# Shaping an antibody against a MoaD/ThiS family protein

The target was a MoaD/ThiS family protein from Methanothrix sp.: MRIRLRSFGSLRRYLGRDLMIEIDEGSLLRDVLLSLPEHERLLDGLKIRDDIYVLVNGRSVSDINTALNDGDEISIVPAIIGG

The starting antibody Fv, with heavy (H:) and light (L:) chains each numbered sequentially, was: VH: QVQLQQSGPGLVKPSGTLSLTCAVSGASIDDAPVWSWVRQSPGRGLEWIGGILFSELINYSPSLKSRVTMSVDQPKNQFSLHLTSVTAADTAVYYCARTGDEFAYWGQGTLVTVSS VL: DIQLTQSPSSLSVSVGDRVTITCRASQAIRRSLAWYQQKPGKAPKLLLYAASNLASGVPSRFSGSGSGTDFTLTISSLQPEDFATYYCQHGLLTTFFGGGTKVEIK

Here is the predicted structure of the unmutated complex.
């Protein structure tokens, strides 16, 4: 199946702007994320880092065991944490 | 300081188009992750209409998707809402907002009445 | 889609009371939940983000807790200015709101 990966803001330097990824049917979000170079910038162990948002088809996802479907779009967005 | 100033007509005829604009000052519209439109009808809660992520990714409420368009005017630092084929059910206070992380800024709200 | 269910829908309380409002997500959202306060005729105001972090300028009597599906907003000692409607919210782009909890004077 084919997955579109989009990265935003400062993450584009590490992940590029837009990628098409081919993976096996039944793959999970974590399979995509762990396959990326420098995935430690996105994950703290098996958790999405608190300073990262991951969207699947525009919806926020916190569980990396989320199942993916053919044609899904993953967006990776740096959070702005300040005050 | 970031401020959101709404503009647009408060009265729309049935079957017409509701059009609102949100002007942003104190920040570039490209600096924040999400710019949204939200509405609230009398006696109902908050209803998300749609949002624009980094002026690039737009998503709409499934219930409104067939009638709604949002856009960004980057040179004017503004974003807009268009809702077509309006009925009395679309009468509400409409808010623009910068949402997401810890920064939540809202426009003052615009009461839009759909009157036959 | 994610459903956010707030409880109760309304409360009648007195100044000084401890107030607890709950929000339940239909699926796990970890700590990705915000709380807003809205007074009549005004836009919502952010109180808490990421379940438990106070927004700038929000009094310390407001606190939040929860992870996964069950979240709580607590006002430790209600003040006169805290009579309002409270909403929970989830999502960065696609956004979901709870139905609201109206906190009114007894």
């Amino acid at each position: 199946m084919r997955i579109r990966l989009r990265s935003f803001g400062s993450l584009r330097r590490y992940l590029g702007r837009d990628l098409m990824i081919e993976i096996d049917e039944g793959s999970l979000l974590r399979d995509v994320l762990l396959s990326l170079p420098e995935h430690e910038r996105l994950l703290d162990g098996l958790k999405i880092r608190d300073d990262i948002y991951v969207l699947v088809n525009g919806r926020s996802v916190s569980d990396i065991n989320t199942a993916l479907n053919d044609g899904d779009e993953i967006s990776i967005v740096p959070a702005i944490i300040g005050g | 300081q970031v401020q959101l100033q709404q503009s647009g007509p408060g009265l729309v005829k049935p079957s017409g188009t509701l059009s609102l604009t949100c002007a942003v000052s104190g920040a570039s519209i490209d600096d924040a992750p999400v710019w949204s439109w939200v509405r609230q009808s009398p006696g109902r809660g908050l209803e998300w209409i749609g949002g624009i992520l980094f002026s690039e990714l737009i998503n709409y409420s499934p219930s409104l998707k067939s009638r709604v368009t949002m856009s960004v005017d980057q040179p004017k630092n503004q974003f807009s809402l268009h809702l077509t084929s309006v009925t009395a059910a679309d009468t509400a206070v409409y808010y623009c907002a910068r949402t997401g992380d810890e920064f939540a800024y809202w426009g003052q709200g615009t009461l839009v009445t759909v009157s036959s | 889609d994610i459903q956010l269910t707030q409880s109760p829908s309304s409360l009648s309380v007195s100044v000084g009371d401890r107030v607890t409002i709950t929000c339940r997500a239909s699926q796990a959202i970890r700590r990705s939940l915000a709380w807003y306060q809205q007074k009549p005729g005004k836009a919502p105001k952010l109180l808490l983000y990421a379940a438990s972090n106070l927004a700038s300028g929000v009094p310390s009597r407001f606190s939040g807790s929860g992870s996964g599906t069950d979240f709580t907003l607590t006002i430790s000692s209600l003040q006169p200015e805290d009579f309002a409607t409270y909403y929970c919210q989830h999502g960065l782009l696609t956004t979901f709101f709870g139905g609201g909890t109206k906190v009114e004077i007894k």

All structures and effects on binding described here came from computation, not experiment.

## The light chain loops and CDR-H1

Round 1 paired L:R30E in CDR-L1 with L:G91Q in CDR-L3, and the predicted effect was a reduction in binding from the start. L:R30 had rested against target S62, while L:G91 had grazed S60 (unprefixed residues belong to the target). The variant could not be placed reliably, so either the charge reversal or the added bulk may have been responsible. Both were dropped.

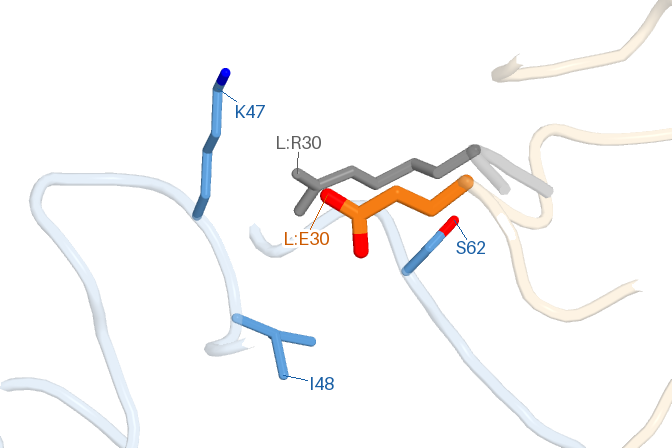
L:R30E laid onto the earlier pose, with the old side chain gray, the new one orange and target K47, I48 and S62 blue. In every panel, a dashed line is a polar contact in that particular model; the text follows the consensus of the predictions, so the two can differ.

Round 2 tried L:L92I in CDR-L3, which according to the model likely left binding unchanged. Leucine had packed against Y53 and V77, with a backbone hydrogen bond to S60. Isoleucine kept the packing and reached L55 but lost that bond, while L:R30 picked up I48. The trade appeared even, and leucine stayed.

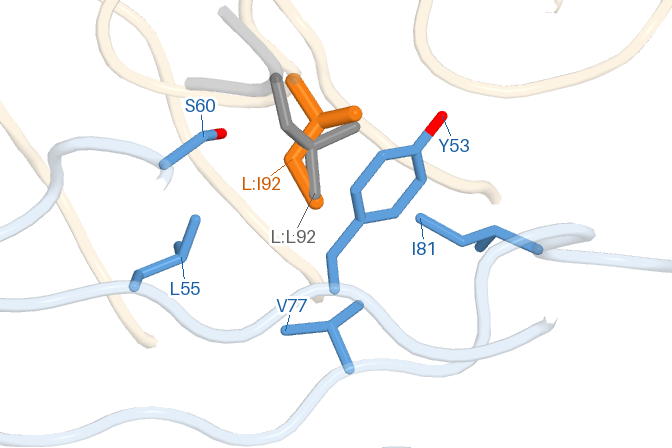
L:L92I among target Y53, L55, S60 and V77.

Round 3 made H:V34S in CDR-H1, which was predicted to bind worse than the best design so far and was discarded. Valine had no steady contact with the target, and the variant had no trustworthy pose, so contacts did not explain the loss. Valine may have supported the loop from within.

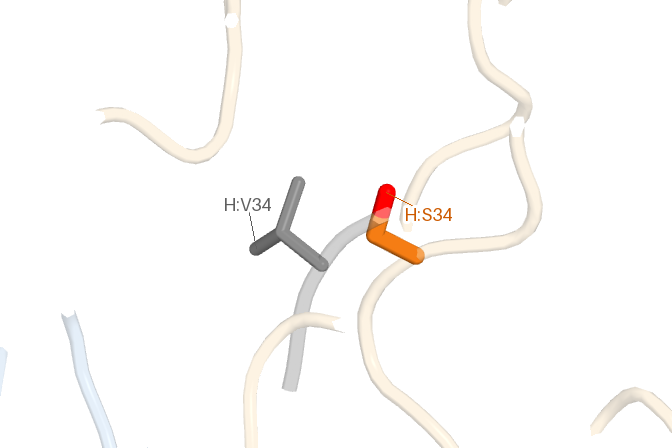
H:V34S, with no target residue near enough to draw.

## CDR-H2, CDR-L3 and CDR-H3

In round 4, the binder carrying H:E56S in CDR-H2 and L:L92W showed a loss of predicted affinity. H:E56 had formed salt bridges with R6, R12 and R17 and leaned on F8. Serine could not supply that charge, and tryptophan may have crowded the site by Y53 and V77. The binding mode was uncertain and the effects inseparable, and neither replacement was kept.

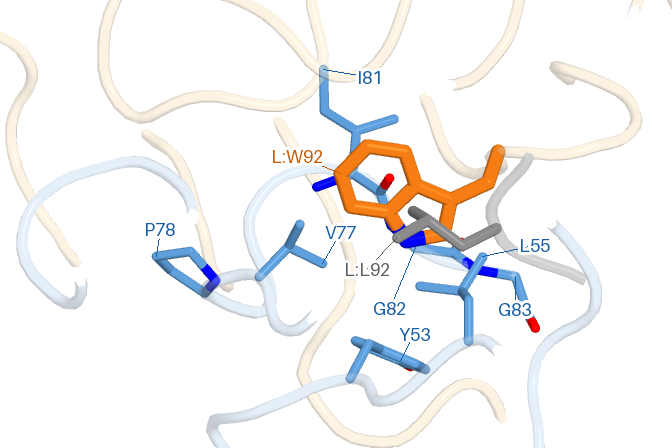
L:L92W near target Y53, L55, V77 and I81.

Round 5's H:E102I, in CDR-H3, made an equivalent binder in the model. Glutamate had hydrogen-bonded to the backbone of G82 and G83, at the tip of the target's tail. Isoletucine-like hydrocarbon side chains cannot make such bonds, and only the packing on G82 remained. New packing between H:D101 and Y53 perhaps compensated. Glutamate was retained.

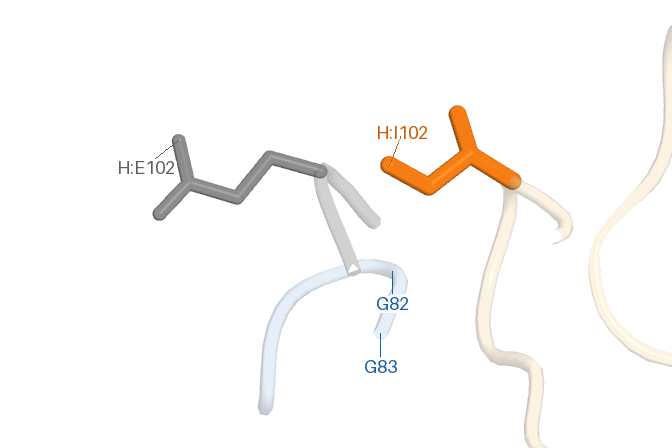
H:E102I beside target G82 and G83, with the old binder laid onto the new pose.

Round 6 combined H:F54L in CDR-H2 with L:L92I, and the variant was computed to be a worse binder than the best design so far. H:F54 had lain against F8, and L:L92 against Y53 and V77, but no dependable pose emerged for their replacements. Since L:L92I alone had been neutral, suspicion fell on the lost aromatic ring. The pair was set aside.

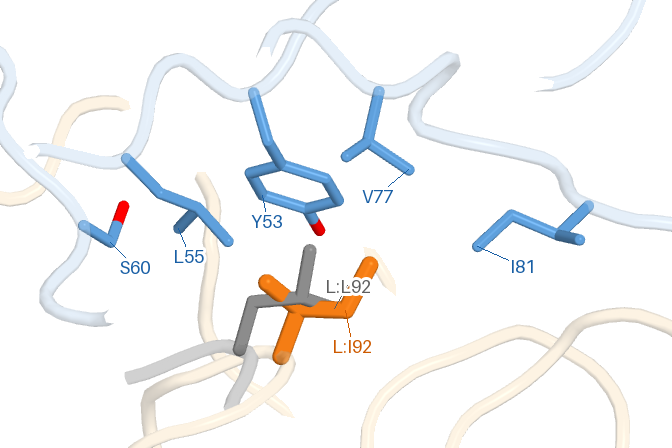
L:L92I with target Y53, L55, S60, V77 and I81.

## CDR-H3 and the target's tail

Round 7 tested H:D101W, whose modelled effect on binding was neutral. Aspartate had touched I80 and I81, whereas tryptophan spread across Y53, A79 and I80, and L:R30 again met I48. There seemed to be room for a large ring but no net reward for it, so the starting design stood.

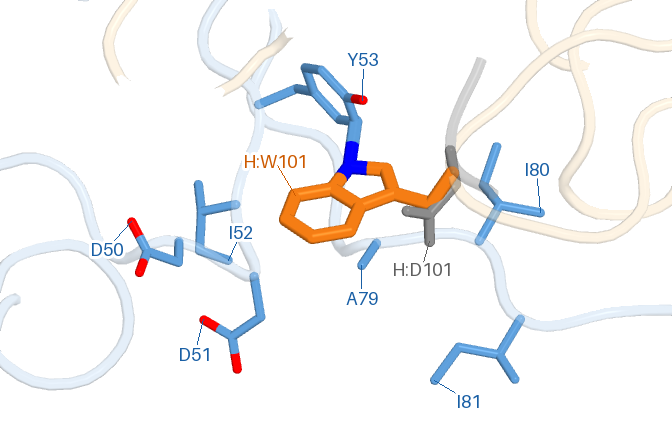
H:D101W near target Y53, A79, I80 and I81.

Round 8 introduced H:E102H, which by the model's account likely enhanced binding. Histidine gave up glutamate's hydrogen bonds but lay against I81 as well as G82. Elsewhere, H:D101 settled on Y53 and L:R30 bonded to the backbone of I52. Isoleucine had also removed the negative charge without benefit, so histidine's fit or polarity probably mattered. This became the best design so far.

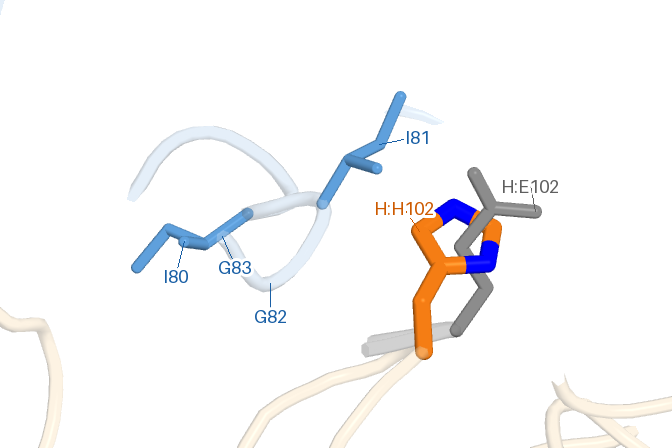
H:E102H alongside target I80, I81, G82 and G83.

In round 9, H:D101P was expected to bind worse than that new design. By then, aspartate hydrogen-bonded to Y53 and paired its backbone with that of I80. Proline, with neither a backbone NH nor a polar side chain, kept only the packing on Y53, and L:R30 lost its bond to I52. The missing bonds plausibly explained the decline, and aspartate stayed.

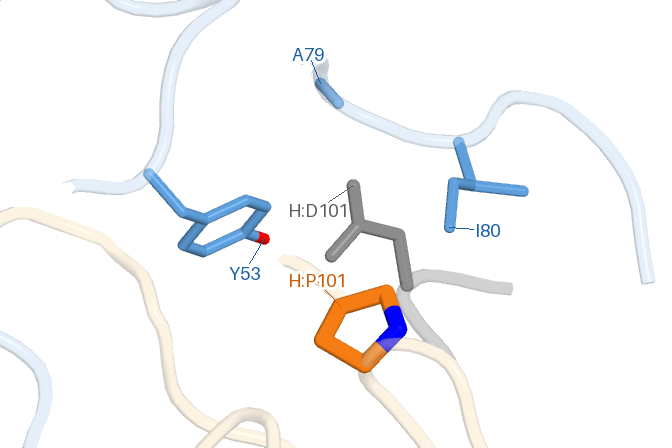
H:D101P with target Y53, A79 and I80.

## The heavy chain around target I80 and F8

In round 10, the binder carrying H:P33A in CDR-H1 showed a large gain in predicted affinity. Proline had pressed on I80, which alanine only brushed. However, H:F103 now packed against I80 and I81, and H:D101 against A79, suggesting that the smaller residue let the tail settle onto CDR-H3. That apparently outweighed the loss of contacts between H:L53 and F8, H:E56 and R17, and L:R30 and R49. Alanine was carried forward.

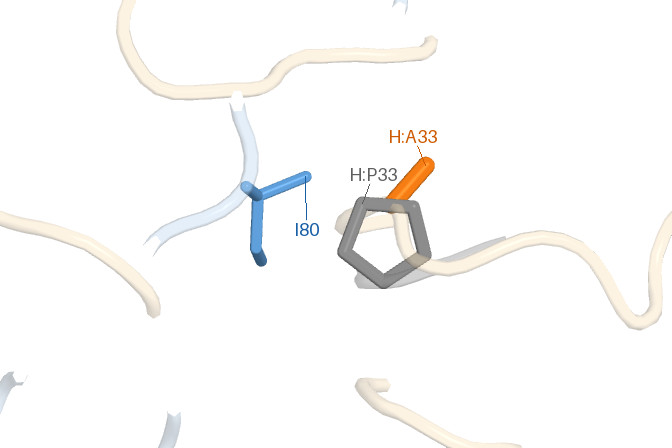
H:P33A next to target I80.

Round 11's H:L57K, in CDR-H2, made a far poorer binder in the model and was rejected. Leucine had rested on F8. Lysine kept that contact, reached S75 and formed a salt bridge with E73, but it also brought positive charge close to R6. Meanwhile, H:F103 lost I81 and L:R30 lost a salt bridge with D50, though H:L53 regained F8. Repulsion and those losses probably cost more than the new salt bridge offered.

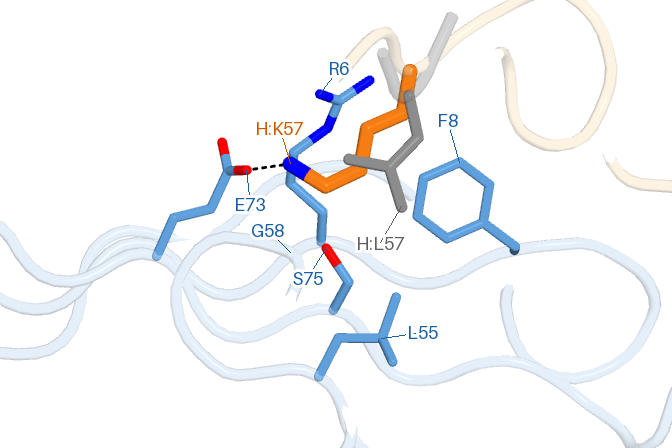
H:L57K among target R6, F8, E73 and S75.

## CDR-L1 near target Y53 and S60

Round 12's L:S32E variant was predicted to be a better binder than the best design so far, and it was adopted. Serine had made no lasting contact. The longer glutamate packed against Y53 and hydrogen-bonded to S60, apparently spanning a gap with a suitable polar tip. H:F54 also gained I80, although L:R30 lost its salt bridge with D50.

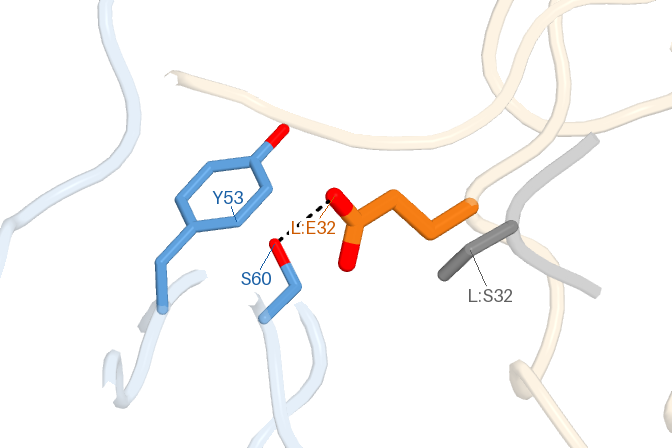
L:S32E with target Y53 and S60.

Round 13 tried L:E32F, and its computed effect was a steep reduction in binding. Phenylalanine touched Y53 and D50 but could not keep the hydrogen bond to S60. H:F54 also lost I80, and L:A28 lost its backbone bond to S62. Reaching Y53 seemed insufficient without the polar tip, and glutamate remained.

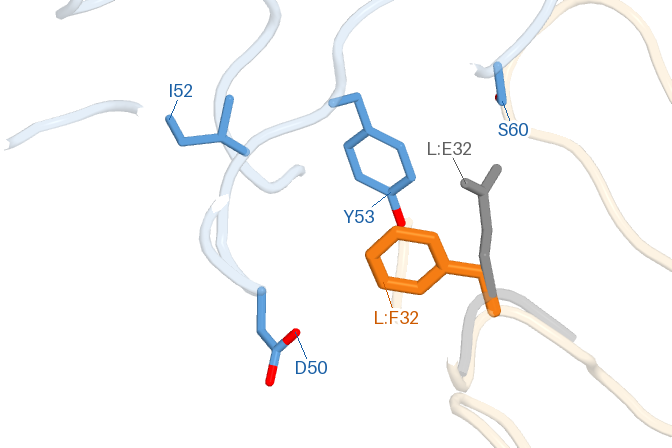
L:E32F near target D50, I52, Y53 and S60.

## CDR-H2 and CDR-H3 around target I80

Round 14 joined H:F54L with H:G100A in CDR-H3, and the model indicated that binding likely fell sharply. H:F54 had nestled among F8, V77 and I80, while H:G100 had skimmed I80. The variant gave no reliable pose and was dropped. Both rounds containing H:F54L fared worse, hinting that the ring mattered, but alanine could also have strained CDR-H3.

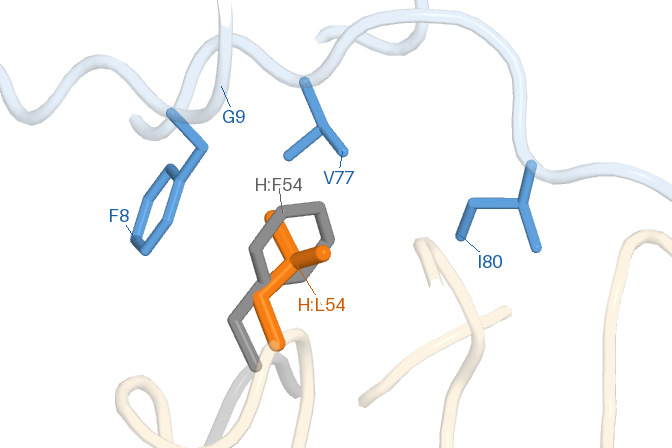
H:F54L near target F8, G9, V77 and I80.

Round 15 combined H:D101N and H:H102N, which together were predicted to bind better than the best design so far and were kept. H:N101 preserved aspartate's packing and its hydrogen bonds with Y53 and I80. H:N102 stayed against I81 and added a bond to the backbone of G82, while H:F54 lost V77 and H:L57 lost F8. Neutral amides may have suited the tail's exposed backbone, but neither replacement was tested alone.

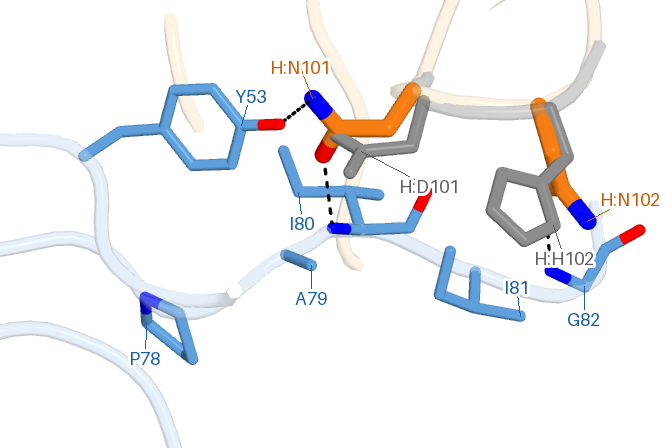
H:D101N and H:H102N with target Y53, A79, I80, I81 and G82.

## The whole interface

The overall best design carried H:P33A, H:D101N, H:E102N and L:S32E, had a confidently modelled interface, and was predicted to bind far better than the start: VH: QVQLQQSGPGLVKPSGTLSLTCAVSGASIDDAAVWSWVRQSPGRGLEWIGGILFSELINYSPSLKSRVTMSVDQPKNQFSLHLTSVTAADTAVYYCARTGNNFAYWGQGTLVTVSS VL: DIQLTQSPSSLSVSVGDRVTITCRASQAIRRELAWYQQKPGKAPKLLLYAASNLASGVPSRFSGSGSGTDFTLTISSLQPEDFATYYCQHGLLTTFFGGGTKVEIK

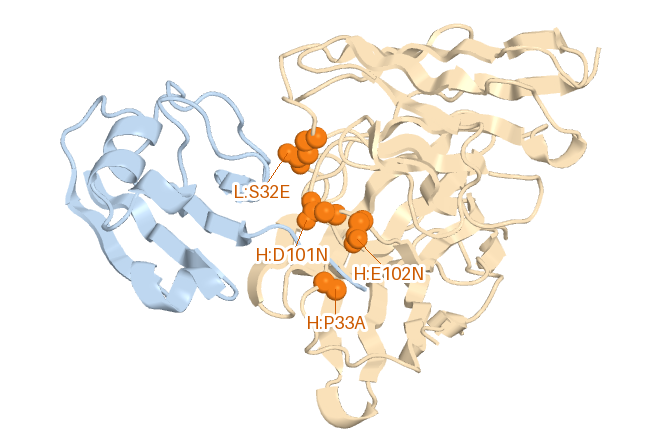
The final complex, with the target pale blue, the binder pale orange and side chains that differ from the start as orange spheres.

The predictions favored a close fit along the target's tail, I80 to G83, with a small residue at H:33, hydrogen-bonding amides at H:101 and H:102, and an aromatic ring at H:103. Around F8, they favored keeping aromatic H:F54 and acidic H:E56, the latter paired with R6 and R12, though neither was replaced alone.

On the light chain, the preferred design met Y53 and S60 with a long polar side chain at L:32 and an aliphatic one at L:92. L:R30 and L:T94 held the target's backbone, and L:D1 paired with R59.

The predictions argued against lysine at H:57 near R6, proline at H:101, phenylalanine at L:32 and serine at H:34.